# Redesigning a nanobody against an HTH crp-type domain

The target is an HTH crp-type domain-containing protein from Eubacteriales.

Target sequence: MLNIVSMKNISLTQKIEFTSKRTTREKLLAYLATEAKKSGSSHFCIPFNRQELADYLSVERSAMSAELSKLRDDGVLKFHKNQFDLL

Starting nanobody, numbered sequentially along the chain: QVQLQQSGGGLVQAGGSLRLSCAASGRTSSIHNMGWFRQAPGKEREFVGGIRLIVDFPTYADSVRGRFTISRDDAKATVYLQMNSLKPEDTAVYYCATISRGGRPDREEDADIWGQGTQVTVSS

Predicted complex (target, then binder):
């Protein structure tokens, strides 16, 4: 897969691979996408409570909760406890 | 506003493949979900497949599952429908559409902006 950094005179693929941002939002979305694909459904459960998930993703729990609230408010997903619905 | 430009399509023999493109322009960051629909002559438009873009989660109608694949190129704001192992019954006009916020990609009534349509004809 080719990743491109916007700087003019460098190998963009290598820069993106070494400096890729992995924000709390990006880690969270990547995880939820993987779980949805494993379940084959837009409605699924995860095997973690919020603290366990934050630890698993190596993110701050408060930041993760804020991102979940933003995703819900944007109409991207719903959740209750460990159950998620992709909208 | 968002506009959708479709390309691809055409005539292919059974067993063949085609890739349809749906390129979005305008405020593309507002697009959360995209759907693909098709309408054969004399039939109602039916769901083919869709994708929830933020979560990167595709879904497919049973009739095309395993044969059709949705992919995307975010740099081009384009969604693709790769159609493999085509059958004569896949002959139809294919449409891409954005899905209203909170809507489902598999519900035609939730579609907001439609592409212009692309004819796919599969000869046996």
């Amino acid at each position: 897969m080719l990743n491109i950094v916007s700087m003019k005179n460098i190998s963009l693929t290598q820069k993106i691979e070494f400096t890729s941002k992995r924000t709390t939002r990006e880690k969270l979305l990547a995880y939820l996408a993987t779980e949805a694909k494993k379940s084959g459904s837009s409605h699924f459960c995860i095997p973690f409570n919020r603290q366990e998930l934050a630890d698993y993703l190596s993110v701050e729990r408060s930041a993760m909760s804020a991102e979940l609230s933003k995703l819900r408010d944007d109409g991207v997903l719903k959740f209750h406890k460990n159950q998620f619905d992709l909208l | 506003q968002v506009q959708l430009q479709q390309s691809g399509g055409g005539l292919v023999q059974a067993g063949g493949s085609l890739r349809l493109s749906c390129a979005a322009s305008g405020r593309t960051s507002s697009i959360h979900n995209m759907g693909w629909f098709r309408q054969a002559p004399g039939k109602e438009r039916e769901f083919v497949g869709g994708i929830r873009l933020i979560v990167d989660f595709p879904t497919y109608a049973d009739s095309v599952r395993g044969r059709f694949t949705i992919s995307r190129d975010d740099a081009k704001a384009t969604v693709y429908l790769q159609m493999n192992s085509l059958k004569p019954e896949d002959t139809a006009v294919y449409y891409c559409a954005t899905i209203s916020r909170g809507g489902r990609p598999d519900r035609e009534e939730d579609a907001d902006i439609w592409g212009q349509g692309t004819q796919v004809t599969v000869s046996s």

All structures and binding effects described here are computed, and none has been measured.

Step 1. The starting design, our first reference, receives two CDR2 replacements, R52->H and I54->M. R52 hydrogen-bonds to the backbone of target L86 and L87 and rests against L86, while I54 lies against target L29 and V76. The pair is predicted to be deleterious, and we keep the reference. No reliable binding pose emerges. Histidine may be too short to reach that backbone, or flexible methionine may fit less well than isoleucine.

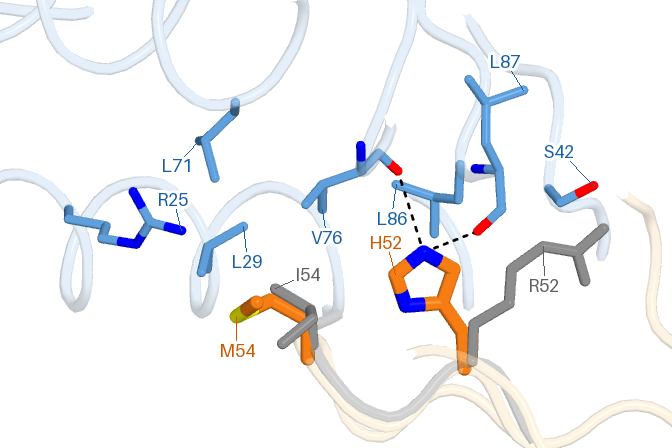
R52->H and I54->M near target L29, V76, L86 and L87, with old side chains gray, new ones orange and target residues blue. Here and below, any dashes link polar atoms that lie close in one sampled model; the discussion ignores those that don't recur across predictions.

Step 2. I54->V trims the side chain touching target L29 and V76, and G102->S changes a CDR3 glycine with no consistent contact. The modelled interface deteriorates, so neither is kept. The nanobody's placement is uncertain. Valine could leave a gap in the hydrophobic packing, but losing glycine's flexibility could also be responsible.

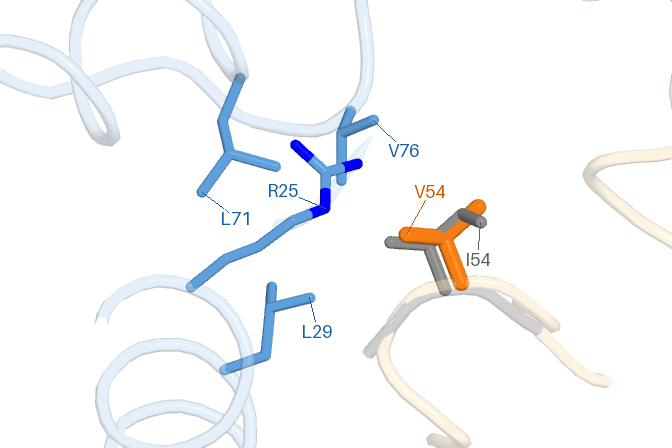
I54->V beside target R25, L29, L71 and V76.

Step 3. D56->F replaces a CDR2 aspartate that only grazes target K37. This is expected to enhance affinity greatly, and the variant becomes the reference. F56 itself just brushes target A33, but its neighbours gain contacts: V55 with target L32 and F57 with target G40. Swapping a charge for an aromatic ring may help the loop settle against the helix carrying L32 and A33.

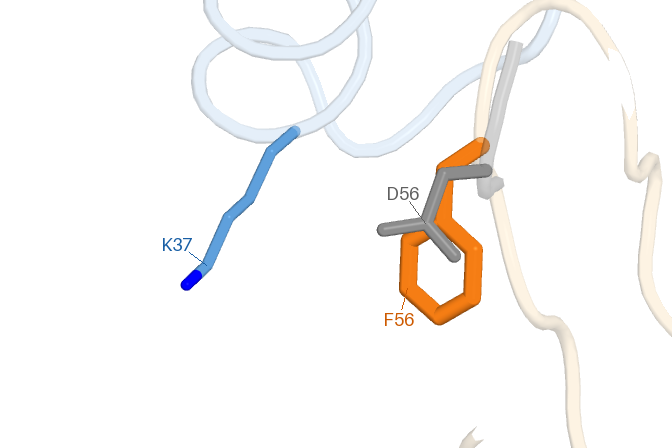
D56->F shown with target K37.

Step 4. Next come F57->Y and P58->T in CDR2. F57 lies across target A36, G40, S41, S42 and L86, whereas P58 has no lasting contact. The modelled interface improves, and both replacements carry forward. Y57 retains most of the ring's packing and adds hydrogen bonds to the backbone of target G40 and S41, while T58 stays off the target. The new bonds could help, but so could freeing the loop from proline's constraint.

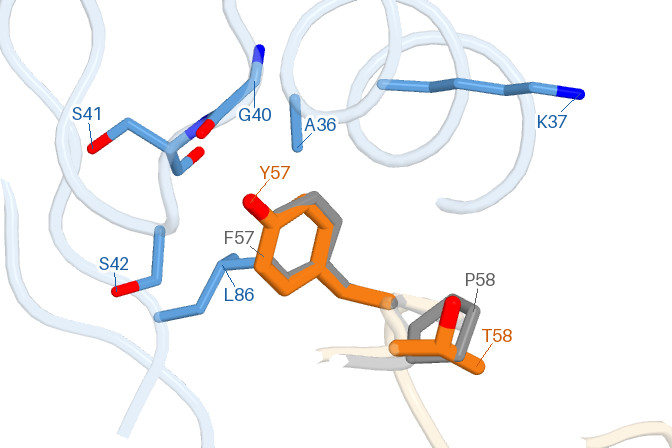
F57->Y and P58->T with target A36, K37, G40, S41, S42 and L86.

Step 5. I54->E and Y57->G alter the residue on target L29 and V76 and the ring on target A36, S41, S42 and L86. Together they are predicted to be strongly deleterious, and the reference stands. The complex has no dependable pose. Both are plausible culprits, since glutamate brings charge to a hydrophobic patch and glycine removes the ring entirely.

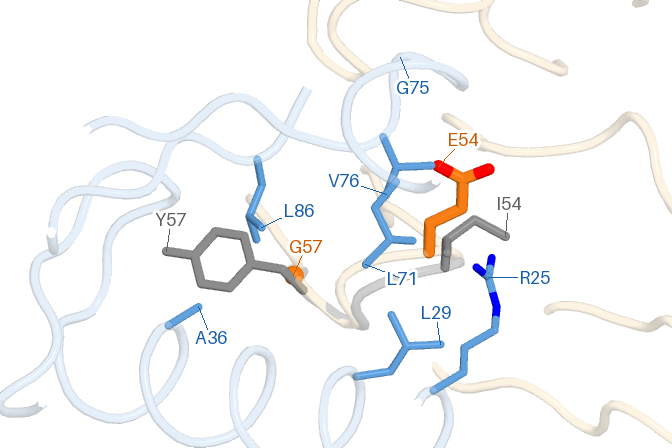
I54->E and Y57->G laid onto the reference pose, near target L29, A36, V76 and L86.

Step 6. The same two positions, facing target L29 and V76 and the patch around target A36 and S42, now take I54->V and Y57->R. A large reduction in affinity is expected, so we drop both. The resulting pose cannot be trusted. Arginine is long and charged, probably a poor substitute for a flat ring, though the smaller valine may contribute too.

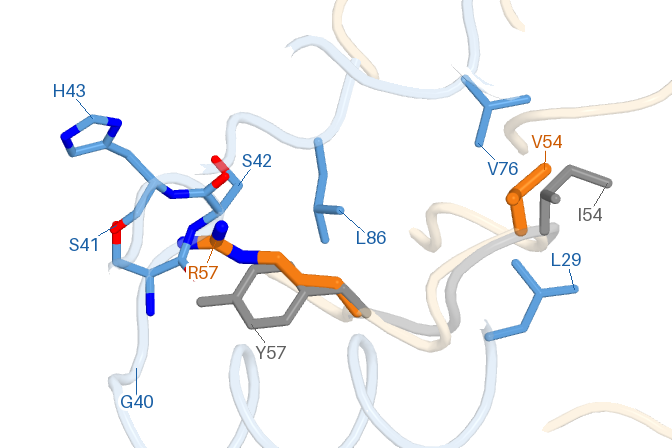
Y57->R and I54->V laid onto the reference pose, near target L29, G40, S41, S42, V76 and L86.

Step 7. Y57->I, on its own, exchanges the ring that covers target A36 and L86 and bonds to the backbone of target G40 and S41. The modelled interface deteriorates sharply, and tyrosine stays. No convincing pose is found. Hydrophobicity alone seems insufficient here, perhaps because a short, branched side chain cannot span the surface that a ring covers.

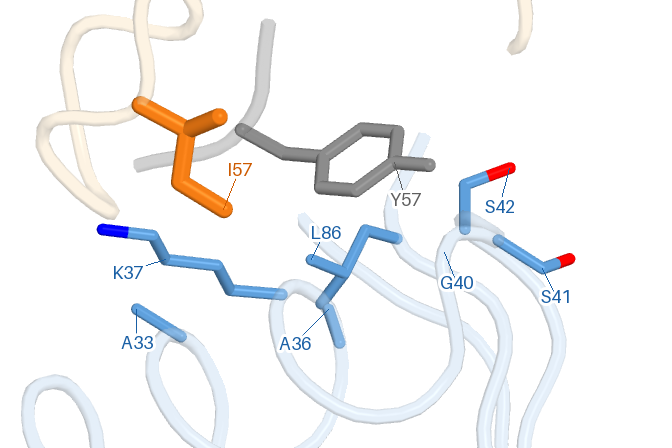
Y57->I with target A36, G40, S41, S42 and L86.

Step 8. I54->T and Y57->Q put polar side chains where isoleucine meets target L29 and V76 and tyrosine meets target A36, S41, S42 and L86. The prediction is strongly deleterious, leaving the reference unchanged. The binding pose is unresolved. Both new residues can form hydrogen bonds, but they likely give up too much nonpolar surface between them.

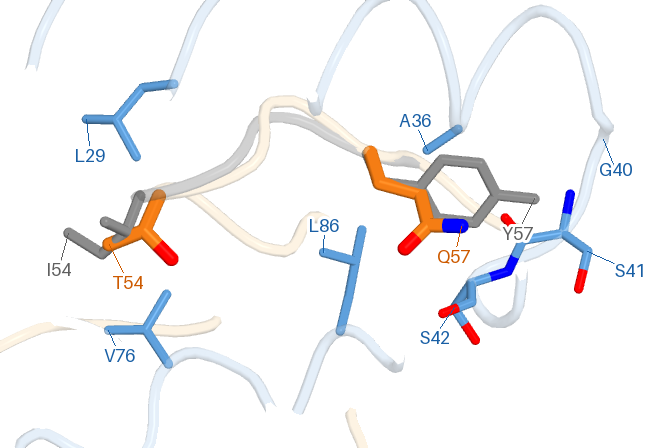
Y57->Q and I54->T laid onto the reference pose, near target L29, A36, S42, V76 and L86.

Step 9. R52->W replaces the arginine that leans on target L86 and hydrogen-bonds to the backbone of target L87. Affinity is expected to fall steeply, so arginine remains. The variant yields no credible pose. Tryptophan's rigid bulk probably cannot reproduce the way arginine reaches the end of the target chain with several hydrogen-bond donors.

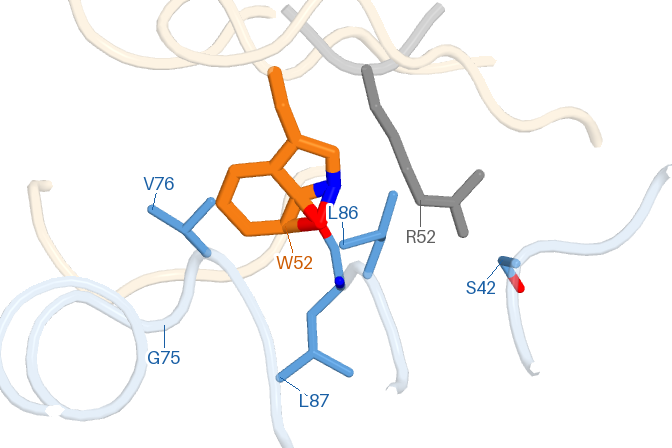
R52->W with target S42, G75, V76, L86 and L87.

Step 10. Y57->F removes the hydroxyl from the residue bonded to target G40 and S41, and D110->N neutralizes a CDR3 residue with no regular contact. This combination is predicted to be beneficial and becomes the reference. F57 loses the hydrogen bonds but packs against target A36, G40, S41, S42 and L86, and N110 remains off the interface. Neither replacement can be credited alone. Still, tyrosine's bonds appear dispensable, which suggests that the ring is what matters.

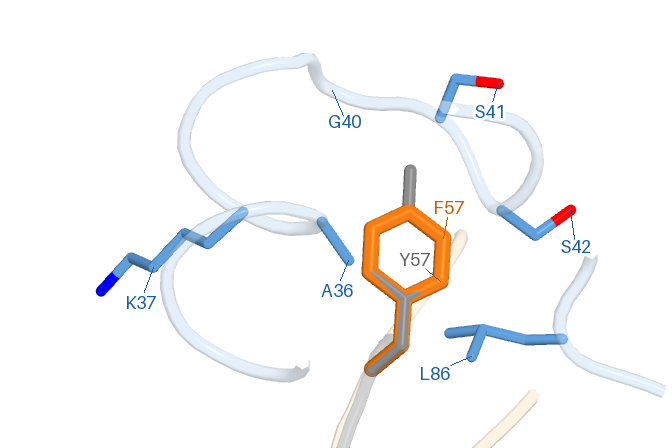
Y57->F with target A36, K37, G40, S41, S42 and L86.

Step 11. D106->E lengthens an acidic CDR3 side chain that makes no steady contact with the target. The modelled interface improves, and we adopt the replacement. E106 does not engage the target either, but contacts shift elsewhere. The nanobody's R104 gains a salt bridge to target D85, G102 a backbone-to-backbone hydrogen bond with target G75, and R52 a bond to the backbone of target L86. R101 loses its bond to the backbone of target D74. The effect is presumably indirect, through the shape of CDR3.

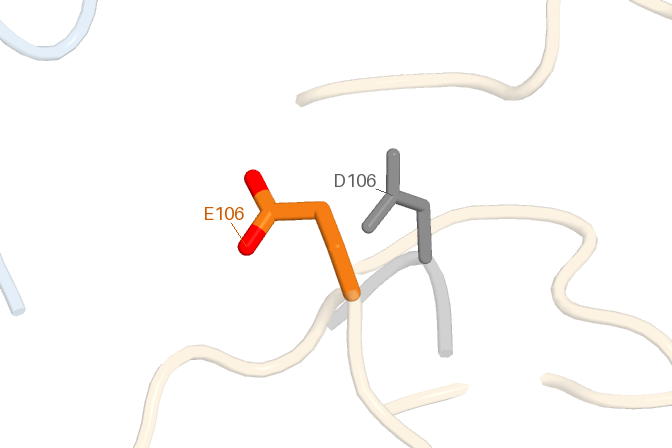
D106->E, with no target residue close enough to be drawn.

Step 12. R52->M changes the arginine now bonded to the backbone of both target L86 and L87. It is expected to reduce affinity severely and is discarded. No well-defined pose results. Methionine is long and flexible but has neither charge nor side-chain donors. Taken with histidine and tryptophan, this suggests that the site needs arginine's reach and polar tip together.

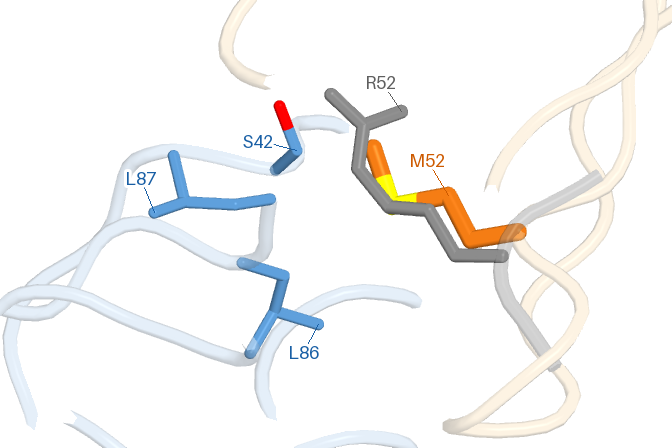
R52->M with target S42, L86 and L87.

Step 13. R101->P replaces a CDR3 arginine that now only skims target D74. The change is predicted to be neutral, and the reference keeps its arginine. Proline touches D74 just as lightly. With its earlier hydrogen bond already gone, R101 apparently has little to lose.

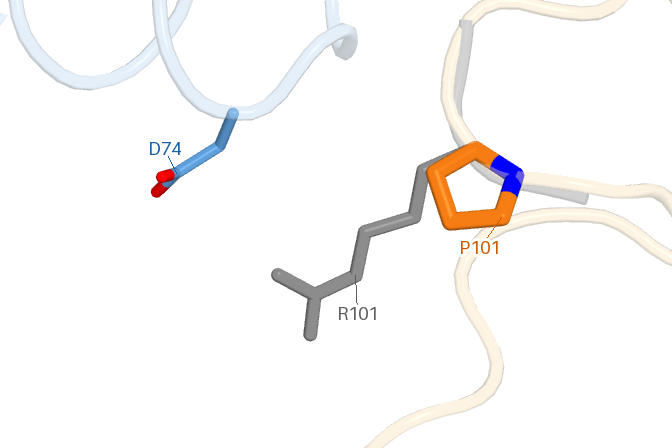
R101->P beside target D74.

Step 14. V55->W enlarges a CDR2 residue nestled against target L32, A33 and L86. The modelled interface deteriorates badly, so valine stays. Tryptophan keeps those contacts, reaches target L29, V76 and L77, and bonds to the backbone of target V76 and L87, but the pose shifts. R101 regains its bond to target D74, and R52 packs against target L87. Meanwhile, the nanobody's N33 and R52 lose their bonds to L87, and F57 leaves target L86. The larger residue seems to win its own contacts by displacing more valuable ones.

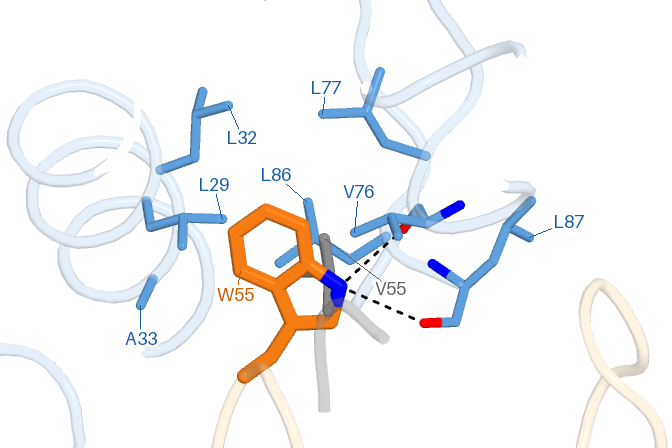
V55->W among target L29, L32, A33, V76, L77, L86 and L87.

Step 15. F56->D and R101->P change residues in light contact with target A33 and D74, respectively. The pair is expected to reduce affinity and is set aside. P101 still grazes D74. D56 forms a salt bridge with target K37, and F57 picks up K37 but loses target G40, while R104 loses its packing on target L87. Since R101->P alone is predicted to be neutral, F56->D is the likely cause, in line with step 3. The salt bridge apparently does not make up for the altered packing.

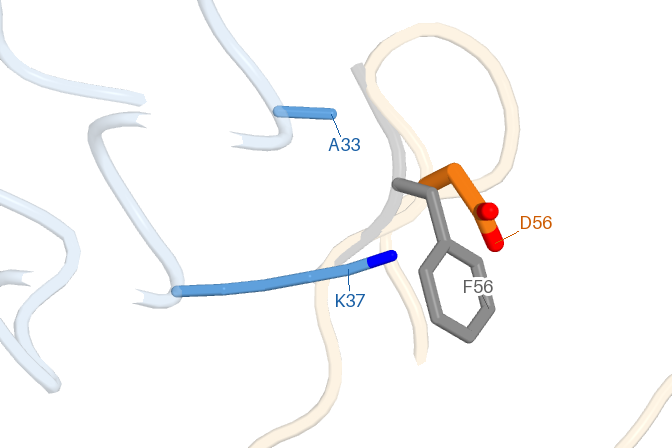
F56->D with target A33 and K37.

Step 16. G102->L adds a side chain to the glycine whose backbone bonds with target G75. It is predicted to be highly deleterious, and glycine is retained. L102 loses the bond and scarcely meets G75, and R104 no longer rests on target L87. The loop probably needs glycine's small size or backbone freedom to approach so closely.

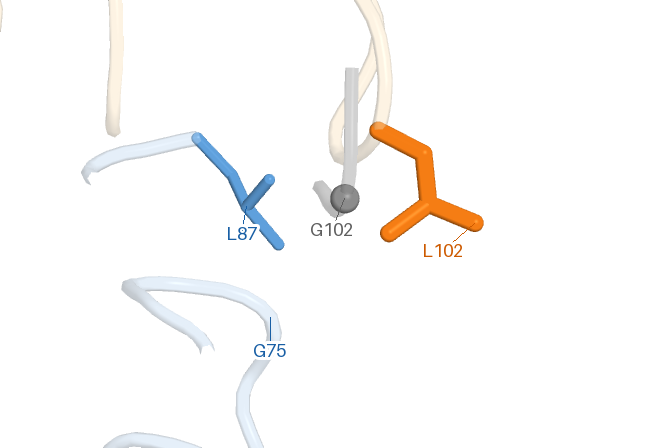
G102->L with target G75 and L87.

The best design is the reference from step 11, carrying D56->F, P58->T, D106->E and D110->N. Its modelled interface is greatly improved over the start, and its pose is predicted with confidence.

Final nanobody: QVQLQQSGGGLVQAGGSLRLSCAASGRTSSIHNMGWFRQAPGKEREFVGGIRLIVFFTTYADSVRGRFTISRDDAKATVYLQMNSLKPEDTAVYYCATISRGGRPEREENADIWGQGTQVTVSS

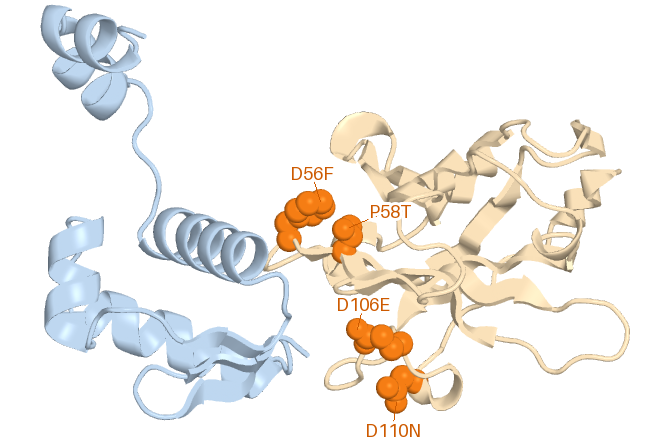
The final complex, with the target pale blue, the nanobody pale orange and side chains that differ from the start as orange spheres.

For this target, the predictions favor a hydrophobic CDR2: a compact valine at 55 against target L32, A33 and L86, phenylalanine over aspartate at 56, and a phenylalanine or tyrosine ring at 57 across target A36, G40, S41, S42 and L86. Isoleucine at 54 covers target L29 and V76, although its alternatives are only tested in pairs.

They also favor polar anchors at the end of the target chain. The nanobody's R52 bonds to the backbone of target L86 and L87, N33 to that of L87, and R104 to that of L86 while pairing with target D85. Glycine at 102 allows a backbone bond to target G75, apparently helped by glutamate at 106, and position 101 tolerates proline. The predictions argue against replacing R52, removing the ring at 57, or adding bulk at 55 or 102.